# An antibody Fv against a CCA-adding enzyme C-terminal domain-containing protein

The starting design is an antibody Fv that lies across a mostly helical surface of its target, a CCA-adding enzyme C-terminal domain-containing protein from Chloroflexota. All structures and binding effects here are a prediction model's presumably sensible estimates, not measurements.

Target sequence: MKRLNPPAKLTRVVKDTARLKLHLPLLNNPSLKPSEIYYFLQEYAPLAIKANIIAEDEPMIRQHLELFFSKLRYVKPCLNGEELQRLGIPAGTKLGEILEILHKARLDGEVTTKDDEEKLAQRLKP

Starting design: VH: EVQLVQSGAEVKKPGESLRISCKGSGYSFTFRSISWVRQMPGKGLEWMGRIFPLFNLINYSPSFQGHVTLSADKSISTAYLQWSSLKASDTAIYYCARTLGMKTGTPPSWGQGTLVTVSS VL: DIQMTQSPSSLSASVGDRVTITCRASQSVIDYFNWYQQKPGKAPKLLIYADDKLQSGVPSRFSGRLSGTDFTLTISSLQPEDFATYYCQQDEGFVATFGQGTKVEIK

In silico complex, binder last:
Amino acid sequence: MKRLNPPAKLTRVVKDTARLKLHLPLLNNPSLKPSEIYYFLQEYAPLAIKANIIAEDEPMIRQHLELFFSKLRYVKPCLNGEELQRLGIPAGTKLGEILEILHKARLDGEVTTKDDEEKLAQRLKP
Amino acid sequence: EVQLVQSGAEVKKPGESLRISCKGSGYSFTFRSISWVRQMPGKGLEWMGRIFPLFNLINYSPSFQGHVTLSADKSISTAYLQWSSLKASDTAIYYCARTLGMKTGTPPSWGQGTLVTVSS
Amino acid sequence: DIQMTQSPSSLSASVGDRVTITCRASQSVIDYFNWYQQKPGKAPKLLIYADDKLQSGVPSRFSGRLSGTDFTLTISSLQPEDFATYYCQQDEGFVATFGQGTKVEIK
Repeated sequence: MKRLNPPAKLTRVVKDTARLKLHLPLLNNPSLKPSEIYYFLQEYAPLAIKANIIAEDEPMIRQHLELFFSKLRYVKPCLNGEELQRLGIPAGTKLGEILEILHKARLDGEVTTKDDEEKLAQRLKP
Repeated sequence: EVQLVQSGAEVKKPGESLRISCKGSGYSFTFRSISWVRQMPGKGLEWMGRIFPLFNLINYSPSFQGHVTLSADKSISTAYLQWSSLKASDTAIYYCARTLGMKTGTPPSWGQGTLVTVSS
Repeated sequence: DIQMTQSPSSLSASVGDRVTITCRASQSVIDYFNWYQQKPGKAPKLLIYADDKLQSGVPSRFSGRLSGTDFTLTISSLQPEDFATYYCQQDEGFVATFGQGTKVEIK
């Protein structure tokens, strides 16, 4: 585990808050998929996202930030790497890529059950 | 299995335009940033800029802002580095490298490099 | 922009030596510091990411350490395949920056 200096953690939050604010107009798009919101916001510190929620006046932008903060950042596939290997998917880069596709599909509501994830994983096998 | 395949070497004259390419495969191109890195003969690595294809979000190094253009075509999983008017000082090897949004710690995949030679 | 001052610019060492390379950032960098190895005619190879995390497939003799604004790469016992040029990089925010490089040569 990396040891972090407490001022360094605060510095990251401050920097992330400012960086995210400059890109907020990108979230003013009602056609954004949950996966698109997730992949954009996942790299920012959660407190920086919360700071921007508090400061943001545009309802659509605030709604997207709130969706990520309260829900999307907790979403993960039901299947894990071991389960995918039991389905015949080899360990390594391909396994990780399939997990990413499953994650995207779950974020977007394209799969909702573990069985749906298994069916999708089977279609992605070589 | 992540692969970044760059276009071939180029020999150009000063004042000519050029666009070189970097085709990504084995991953979700739209959701991963591509950085471009210059290496002049006998010199170190210089970060030029980054494009996040999902939003066409581009960040340039101040040294390269206004001198090159980054772009991407999501439909063919290809990123581009472009000059409108080449200079002899643009002679270098240019690498593309995959990153994940603005997130650190992404294991980068690097292209093989494209040698650009600009001489009269 | 964050400046990266890498030292030394070159060093000579023997197989088995402990080698230390340092980068100093002009300001705080957290979770966005990387080390790369480059051999002539090849693309750079990631060794260390997120300040101190070892990239998959990289030998355990490589390690990274953050102390304040100083980022250190250590090779605990230099091997013949480790003679190369090493670059630090920060990739925080809008602009990334490489250090100027350290060439590790056989003594």

Binder residues are marked VH or VL and numbered sequentially along each chain. Residues without a chain label belong to the target.

In CDR-H1, VH Phe31 rests on Glu36, Tyr39 and Lys104, while VH Arg32 forms a salt bridge with Glu100. CDR-H2 covers a hydrophobic patch of Leu26, Leu32 and Phe40, and the CDR-H3 backbone hydrogen-bonds to Glu43. VL faces a basic helix carrying Arg12, Lys15 and Arg19. Each variant is built from and compared with the working design, the best one so far.

## The edges of the interface and the base of CDR-H3

Q: VH Arg32 and VL Asp31 form salt bridges with Glu100 and Arg12, respectively. What follows from mutating VH Arg32 to Asn and VL Asp31 to Trp?

A: Predicted affinity is lower, so the starting design stays. The pose shifts, VH Asn32 finds no stable partner, and VL Trp31 makes a backbone hydrogen bond to Lys15. Giving up both charge pairs for so little may be the cost, though the two mutations cannot be separated.

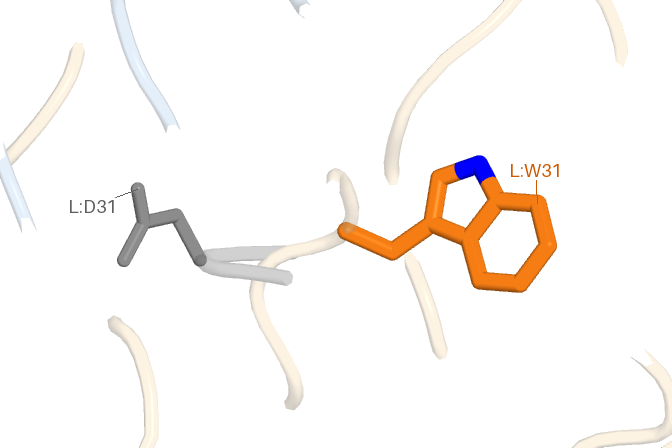
VL Asp31 to Trp, with the old binder laid onto the new pose, the old side chain gray and the new one orange; target residues, blue in close-ups, are too distant to appear here. Dashes in these pictures mark polar contacts in a single prediction; the description keeps to bonds found in a majority of the models.

Q: VH Ser28 only grazes Glu100. What does VH Ser28 to Asn do?

A: By the model, this variant is less likely to bind, and it is dropped. It has no reliable pose, so there are no contacts to explain the result.

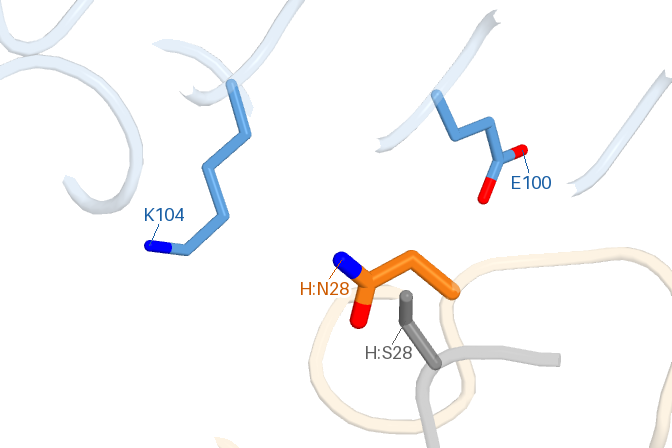
VH Ser28 to Asn, with target Glu100 and Lys104.

Q: VH Leu57 lies against His23 and Leu26, and VL Ser28 has a backbone hydrogen bond to Lys15. How do VH Leu57 to Gly and VL Ser28 to Glu fare together?

A: The pair is predicted to be deleterious and is not kept. The model cannot place the binder with confidence. Glycine removes a side chain from the hydrophobic patch, a plausible cause, but the glutamate could also contribute.

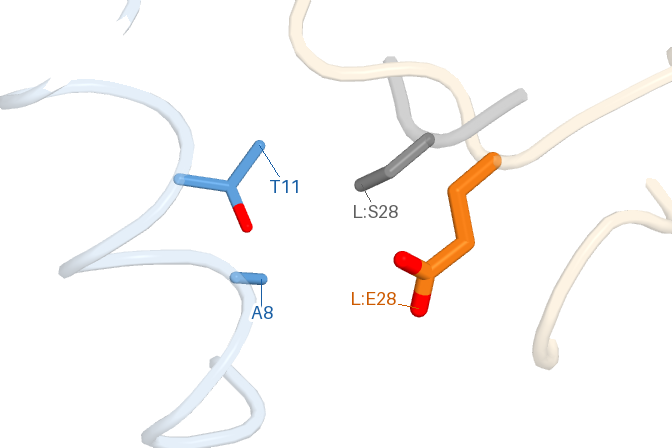
VL Ser28 to Glu, laid onto the earlier design's pose, with target Ala8 and Thr11.

Q: VH Leu100, early in CDR-H3, makes marginal contact with Glu43. What happens with VH Leu100 to Pro?

A: Predicted affinity falls, and the working design is unchanged. No dependable pose emerges. Proline restricts the backbone and lacks an amide hydrogen, so it may distort the loop that reaches Glu43.

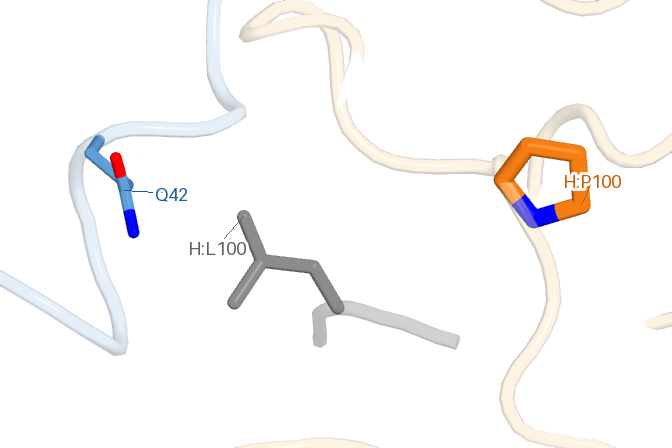
VH Leu100 to Pro, laid onto the earlier design's pose, with target Gln42.

## CDR-H1, CDR-L3 and the tip of CDR-H3

Q: VH Ser28 skims Glu100, and VL Gly93 scarcely reaches Arg19. What comes of VH Ser28 to Ile with VL Gly93 to Val?

A: The variant is far more likely to bind, by the model, and becomes the working design. VH Ile28 nestles against Glu100, Ile101 and Lys104, while VL Val93 leans on Arg19. The pose shifts, and VL Asp31 loses its salt bridge to Arg12.

Both branched side chains probably fill gaps, since the carbon stems of charged residues offer useful nonpolar surface. That would fit the poorer showing of polar asparagine at VH position 28, although neither new mutation is tested alone.

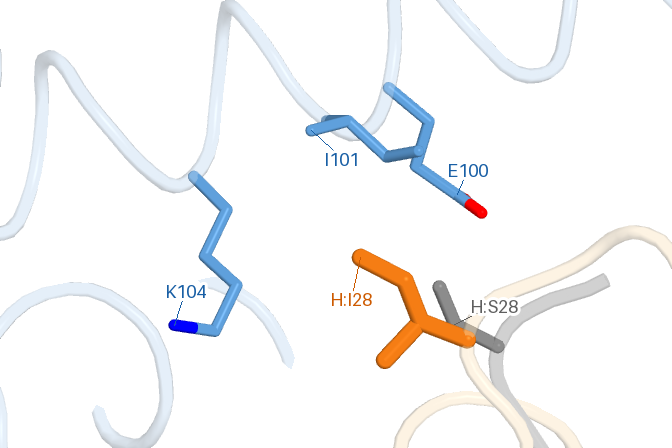
VH Ser28 to Ile, with target Glu100, Ile101 and Lys104.

Q: VH Lys103 now sits against Glu43 and Tyr44. What is the effect of VH Lys103 to Asn?

A: This mutation is predicted to be beneficial and is carried forward. VH Asn103 keeps the Tyr44 contact and hydrogen-bonds to Asp16 and Arg19, and VL Ile30 also gains contact with Arg19. An uncharged hydrogen-bonding group likely suits this mix of charges better than lysine, which Arg19 could repel.

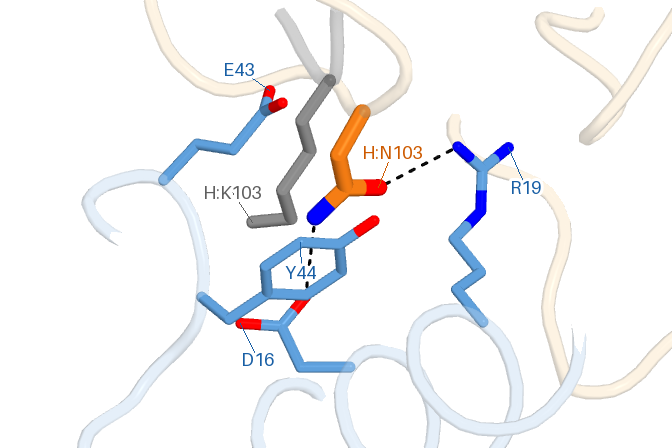
VH Lys103 to Asn, with target Asp16, Arg19, Glu43 and Tyr44.

Q: VH Tyr27 only brushes Glu97 and Glu100. How does VH Tyr27 to Thr compare?

A: Predicted affinity is much lower, and the tyrosine stays. VH Thr27 has no lasting target contact, the pose moves, and the backbone hydrogen bonds from VH Gly26 to Glu97 and VH Ile28 to Glu100 disappear. The ring probably supports the shape of CDR-H1, showing how a residue can matter through its neighbors.

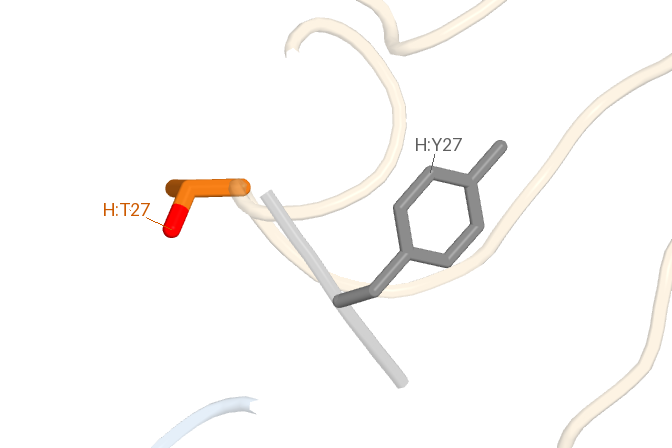
VH Tyr27 to Thr, with the old binder laid onto the new pose and no target residue near enough to draw.

Q: VH Asn103 hydrogen-bonds to Asp16 and Arg19 and touches Tyr44. What about VH Asn103 to Tyr?

A: The mutation is predicted to be neutral, so asparagine remains. VH Tyr103 lies against His23, Glu43 and Tyr44 and hydrogen-bonds to Tyr44. These contacts seem to offset the lost ones, suggesting that the site accepts uncharged polar groups of quite different sizes.

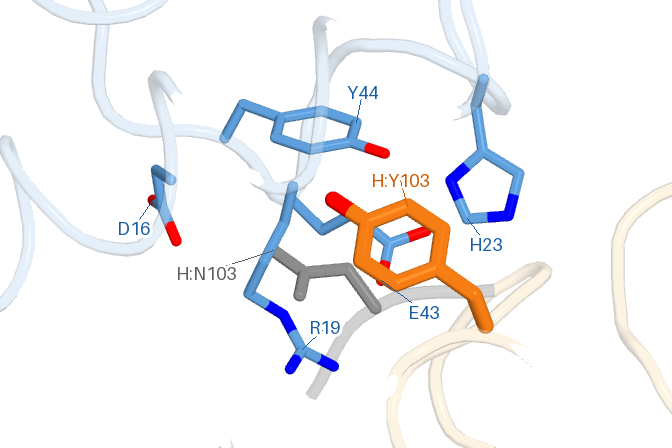
VH Asn103 to Tyr, with target Asp16, Arg19, His23, Glu43 and Tyr44.

Q: VH Arg32 touches Tyr39 and pairs with Glu100, whereas VH Pro108 has no consistent target contact. What results from VH Arg32 to Tyr plus VH Pro108 to Ala?

A: Predicted affinity rises, and both mutations join the working design. VH Tyr32 presses on Tyr39 and Glu100 and hydrogen-bonds to the latter, while VH Ala108 stays clear of the target. VH Met102 gains contact with Tyr39, though VH Asn103 loses its bond to Arg19.

Unlike the earlier asparagine at VH position 32, tyrosine still engages Glu100, and its ring may make up for the lost charge. An indirect contribution from the alanine cannot be excluded.

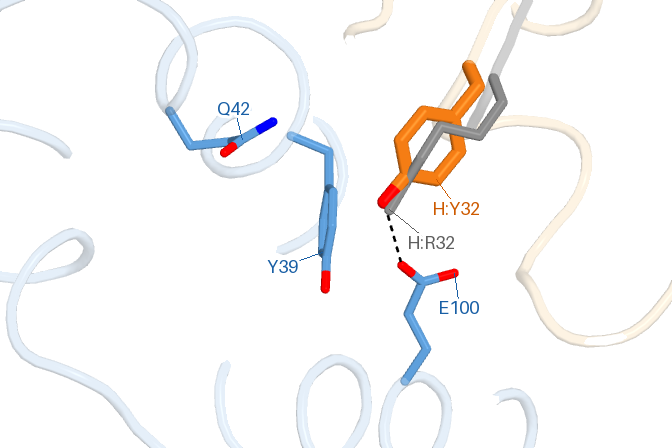
VH Arg32 to Tyr, with target Tyr39, Gln42 and Glu100.

## The basic helix and the hydrophobic patch

Q: VL Ala50 is just within reach of Arg12. What does VL Ala50 to Trp change?

A: Predicted affinity is about the same, and alanine is retained. VL Trp50 covers Arg12 and Glu43, but VL Asp52 loses its salt bridge to Arg12 and VL Lys53 loses contact with it too. The ring appears to trade one way of holding the arginine for another.

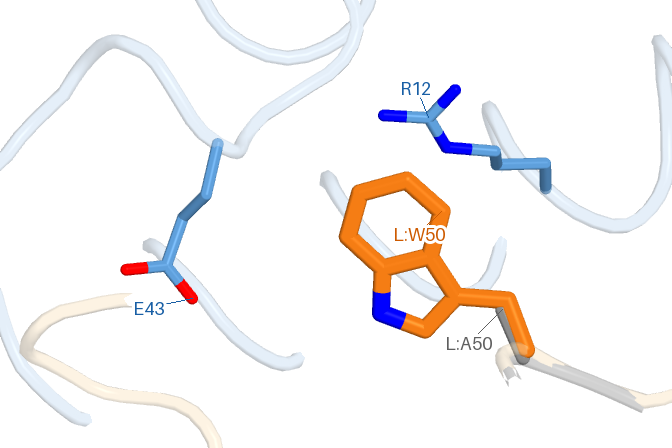
VL Ala50 to Trp, with target Arg12 and Glu43.

Q: VH Phe55 spans Leu26, Leu32 and Phe40, and VL Val93 meets Arg19 and Leu22. How does the model respond to VH Phe55 to Leu with VL Val93 to Ser?

A: By the model, the variant is far less likely to bind, so it is discarded. VH Leu55 keeps Leu26 and Phe40 but misses Leu32, and VL Ser93 hardly meets Arg19. Contacts from the start of VH to Gly92 and Thr93 also vanish. Reduced nonpolar packing probably outweighs new backbone hydrogen bonds to Arg19, though each mutation's share is unknown.

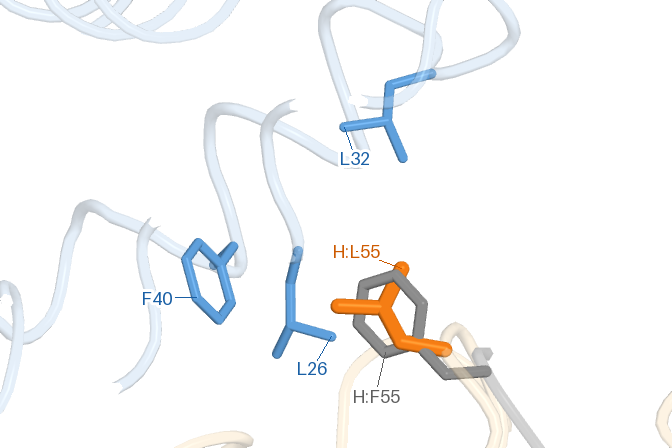
VH Phe55 to Leu, with target Leu26, Leu32 and Phe40.

## CDR-L1 and the rim of the interface

Q: VH Gly26 makes a backbone-to-backbone hydrogen bond with Glu97. VL Tyr32 lies on Arg12, Lys15 and Arg19 and hydrogen-bonds to Asp16 and the Arg12 backbone. What do VH Gly26 to His and VL Tyr32 to Glu do?

A: Together they are predicted to be neutral, and neither is adopted. VH His26 touches Thr93 and hydrogen-bonds to Glu97, while VH Glu1 loses its hold on Gly92. VL Glu32 forms salt bridges with Arg12 and Arg19 but sits close to the like-charged Asp16. Gains and losses plausibly cancel.

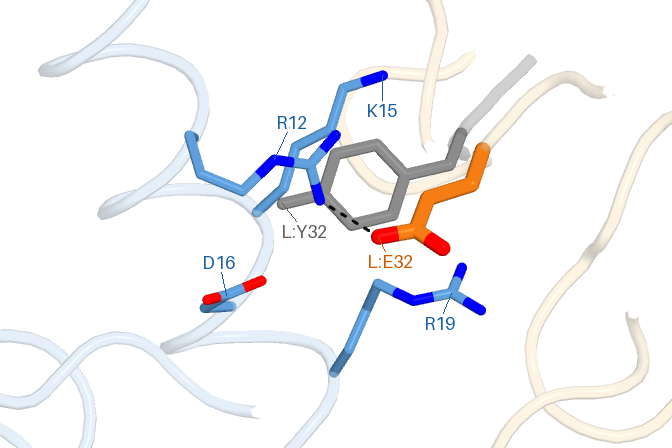
VL Tyr32 to Glu, with target Arg12, Lys15, Asp16 and Arg19.

Q: VH Gly101 and VL Ala50 have only faint contact with Glu43 and Arg12, respectively. What happens with VH Gly101 to Asn and VL Ala50 to Met?

A: The variant is about as likely to bind, by the model, and the working design stands. VH Asn101 settles against Glu43 and VL Met50 against Arg12. As with tryptophan at VL position 50, extra contact with these flexible charged side chains seems to add little.

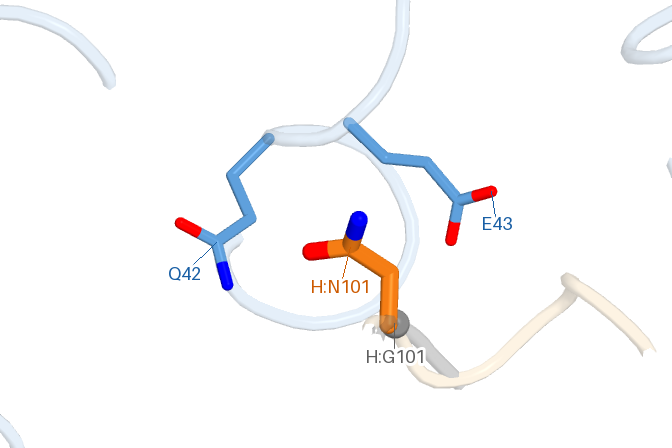
VH Gly101 to Asn, with target Gln42 and Glu43.

Q: VH Gly26 bonds to the Glu97 backbone, and VL Tyr32 both packs and hydrogen-bonds along the basic helix. What is the result of VH Gly26 to Leu with VL Tyr32 to Phe?

A: Predicted affinity is essentially unchanged, and the mutations are left out. VH Leu26 rests on Thr93 and Glu97 without the backbone bond. VL Phe32 keeps the packing against Arg12, Lys15 and Arg19 but loses the hydrogen bonds. Those bonds may be dispensable, unless the leucine masks their loss.

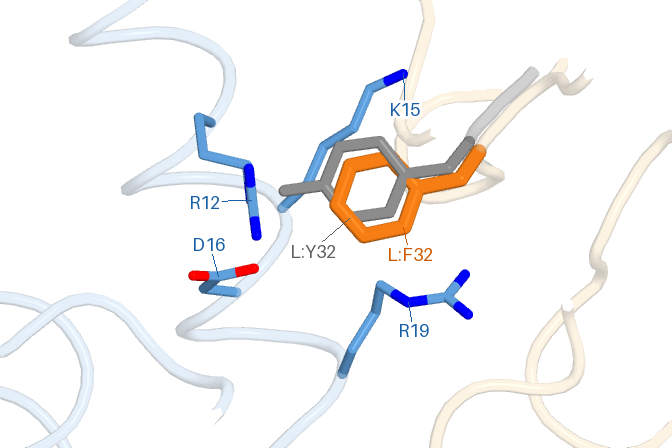
VL Tyr32 to Phe, with target Arg12, Lys15, Asp16 and Arg19.

## What this target wants from a binder

The best design carries VH Ser28 to Ile, VH Arg32 to Tyr, VH Lys103 to Asn, VH Pro108 to Ala and VL Gly93 to Val. Its predicted affinity is far higher than the starting design's, and its interface is modelled with confidence.

Final design: VH: EVQLVQSGAEVKKPGESLRISCKGSGYIFTFYSISWVRQMPGKGLEWMGRIFPLFNLINYSPSFQGHVTLSADKSISTAYLQWSSLKASDTAIYYCARTLGMNTGTPASWGQGTLVTVSS VL: DIQMTQSPSSLSASVGDRVTITCRASQSVIDYFNWYQQKPGKAPKLLIYADDKLQSGVPSRFSGRLSGTDFTLTISSLQPEDFATYYCQQDEVFVATFGQGTKVEIK

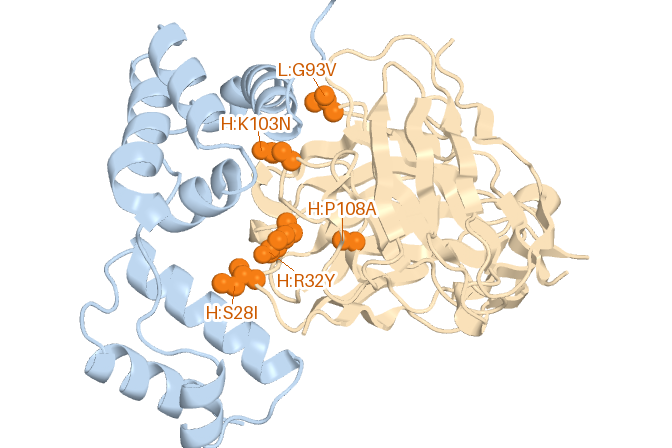
The whole final complex, with the target pale blue, the binder pale orange and side chains that differ from the start as orange spheres.

The predictions favor nonpolar packing at several sites: VH Ile28 against Ile101 and Lys104, VH Phe55 on the Leu26, Leu32 and Phe40 patch, and VL Val93 against Arg19 and Leu22. They also favor VH Tyr32, which both packs and hydrogen-bonds at Glu100, and VH Tyr27 as a likely loop support. VH position 103 does best with an uncharged side chain that can hydrogen-bond near Tyr44. Several of these preferences rest on paired mutations.

VH positions 26 and 101 and VL positions 32 and 50 appear tolerant, with no predicted gain from the replacements tried. The model disfavors threonine at VH position 27, asparagine at VH position 28 and proline at VH position 100. It also disfavors the paired changes that shrink the hydrophobic residues of CDR-H2 or give up both original salt bridges to Glu100 and Arg12 with little packing in return.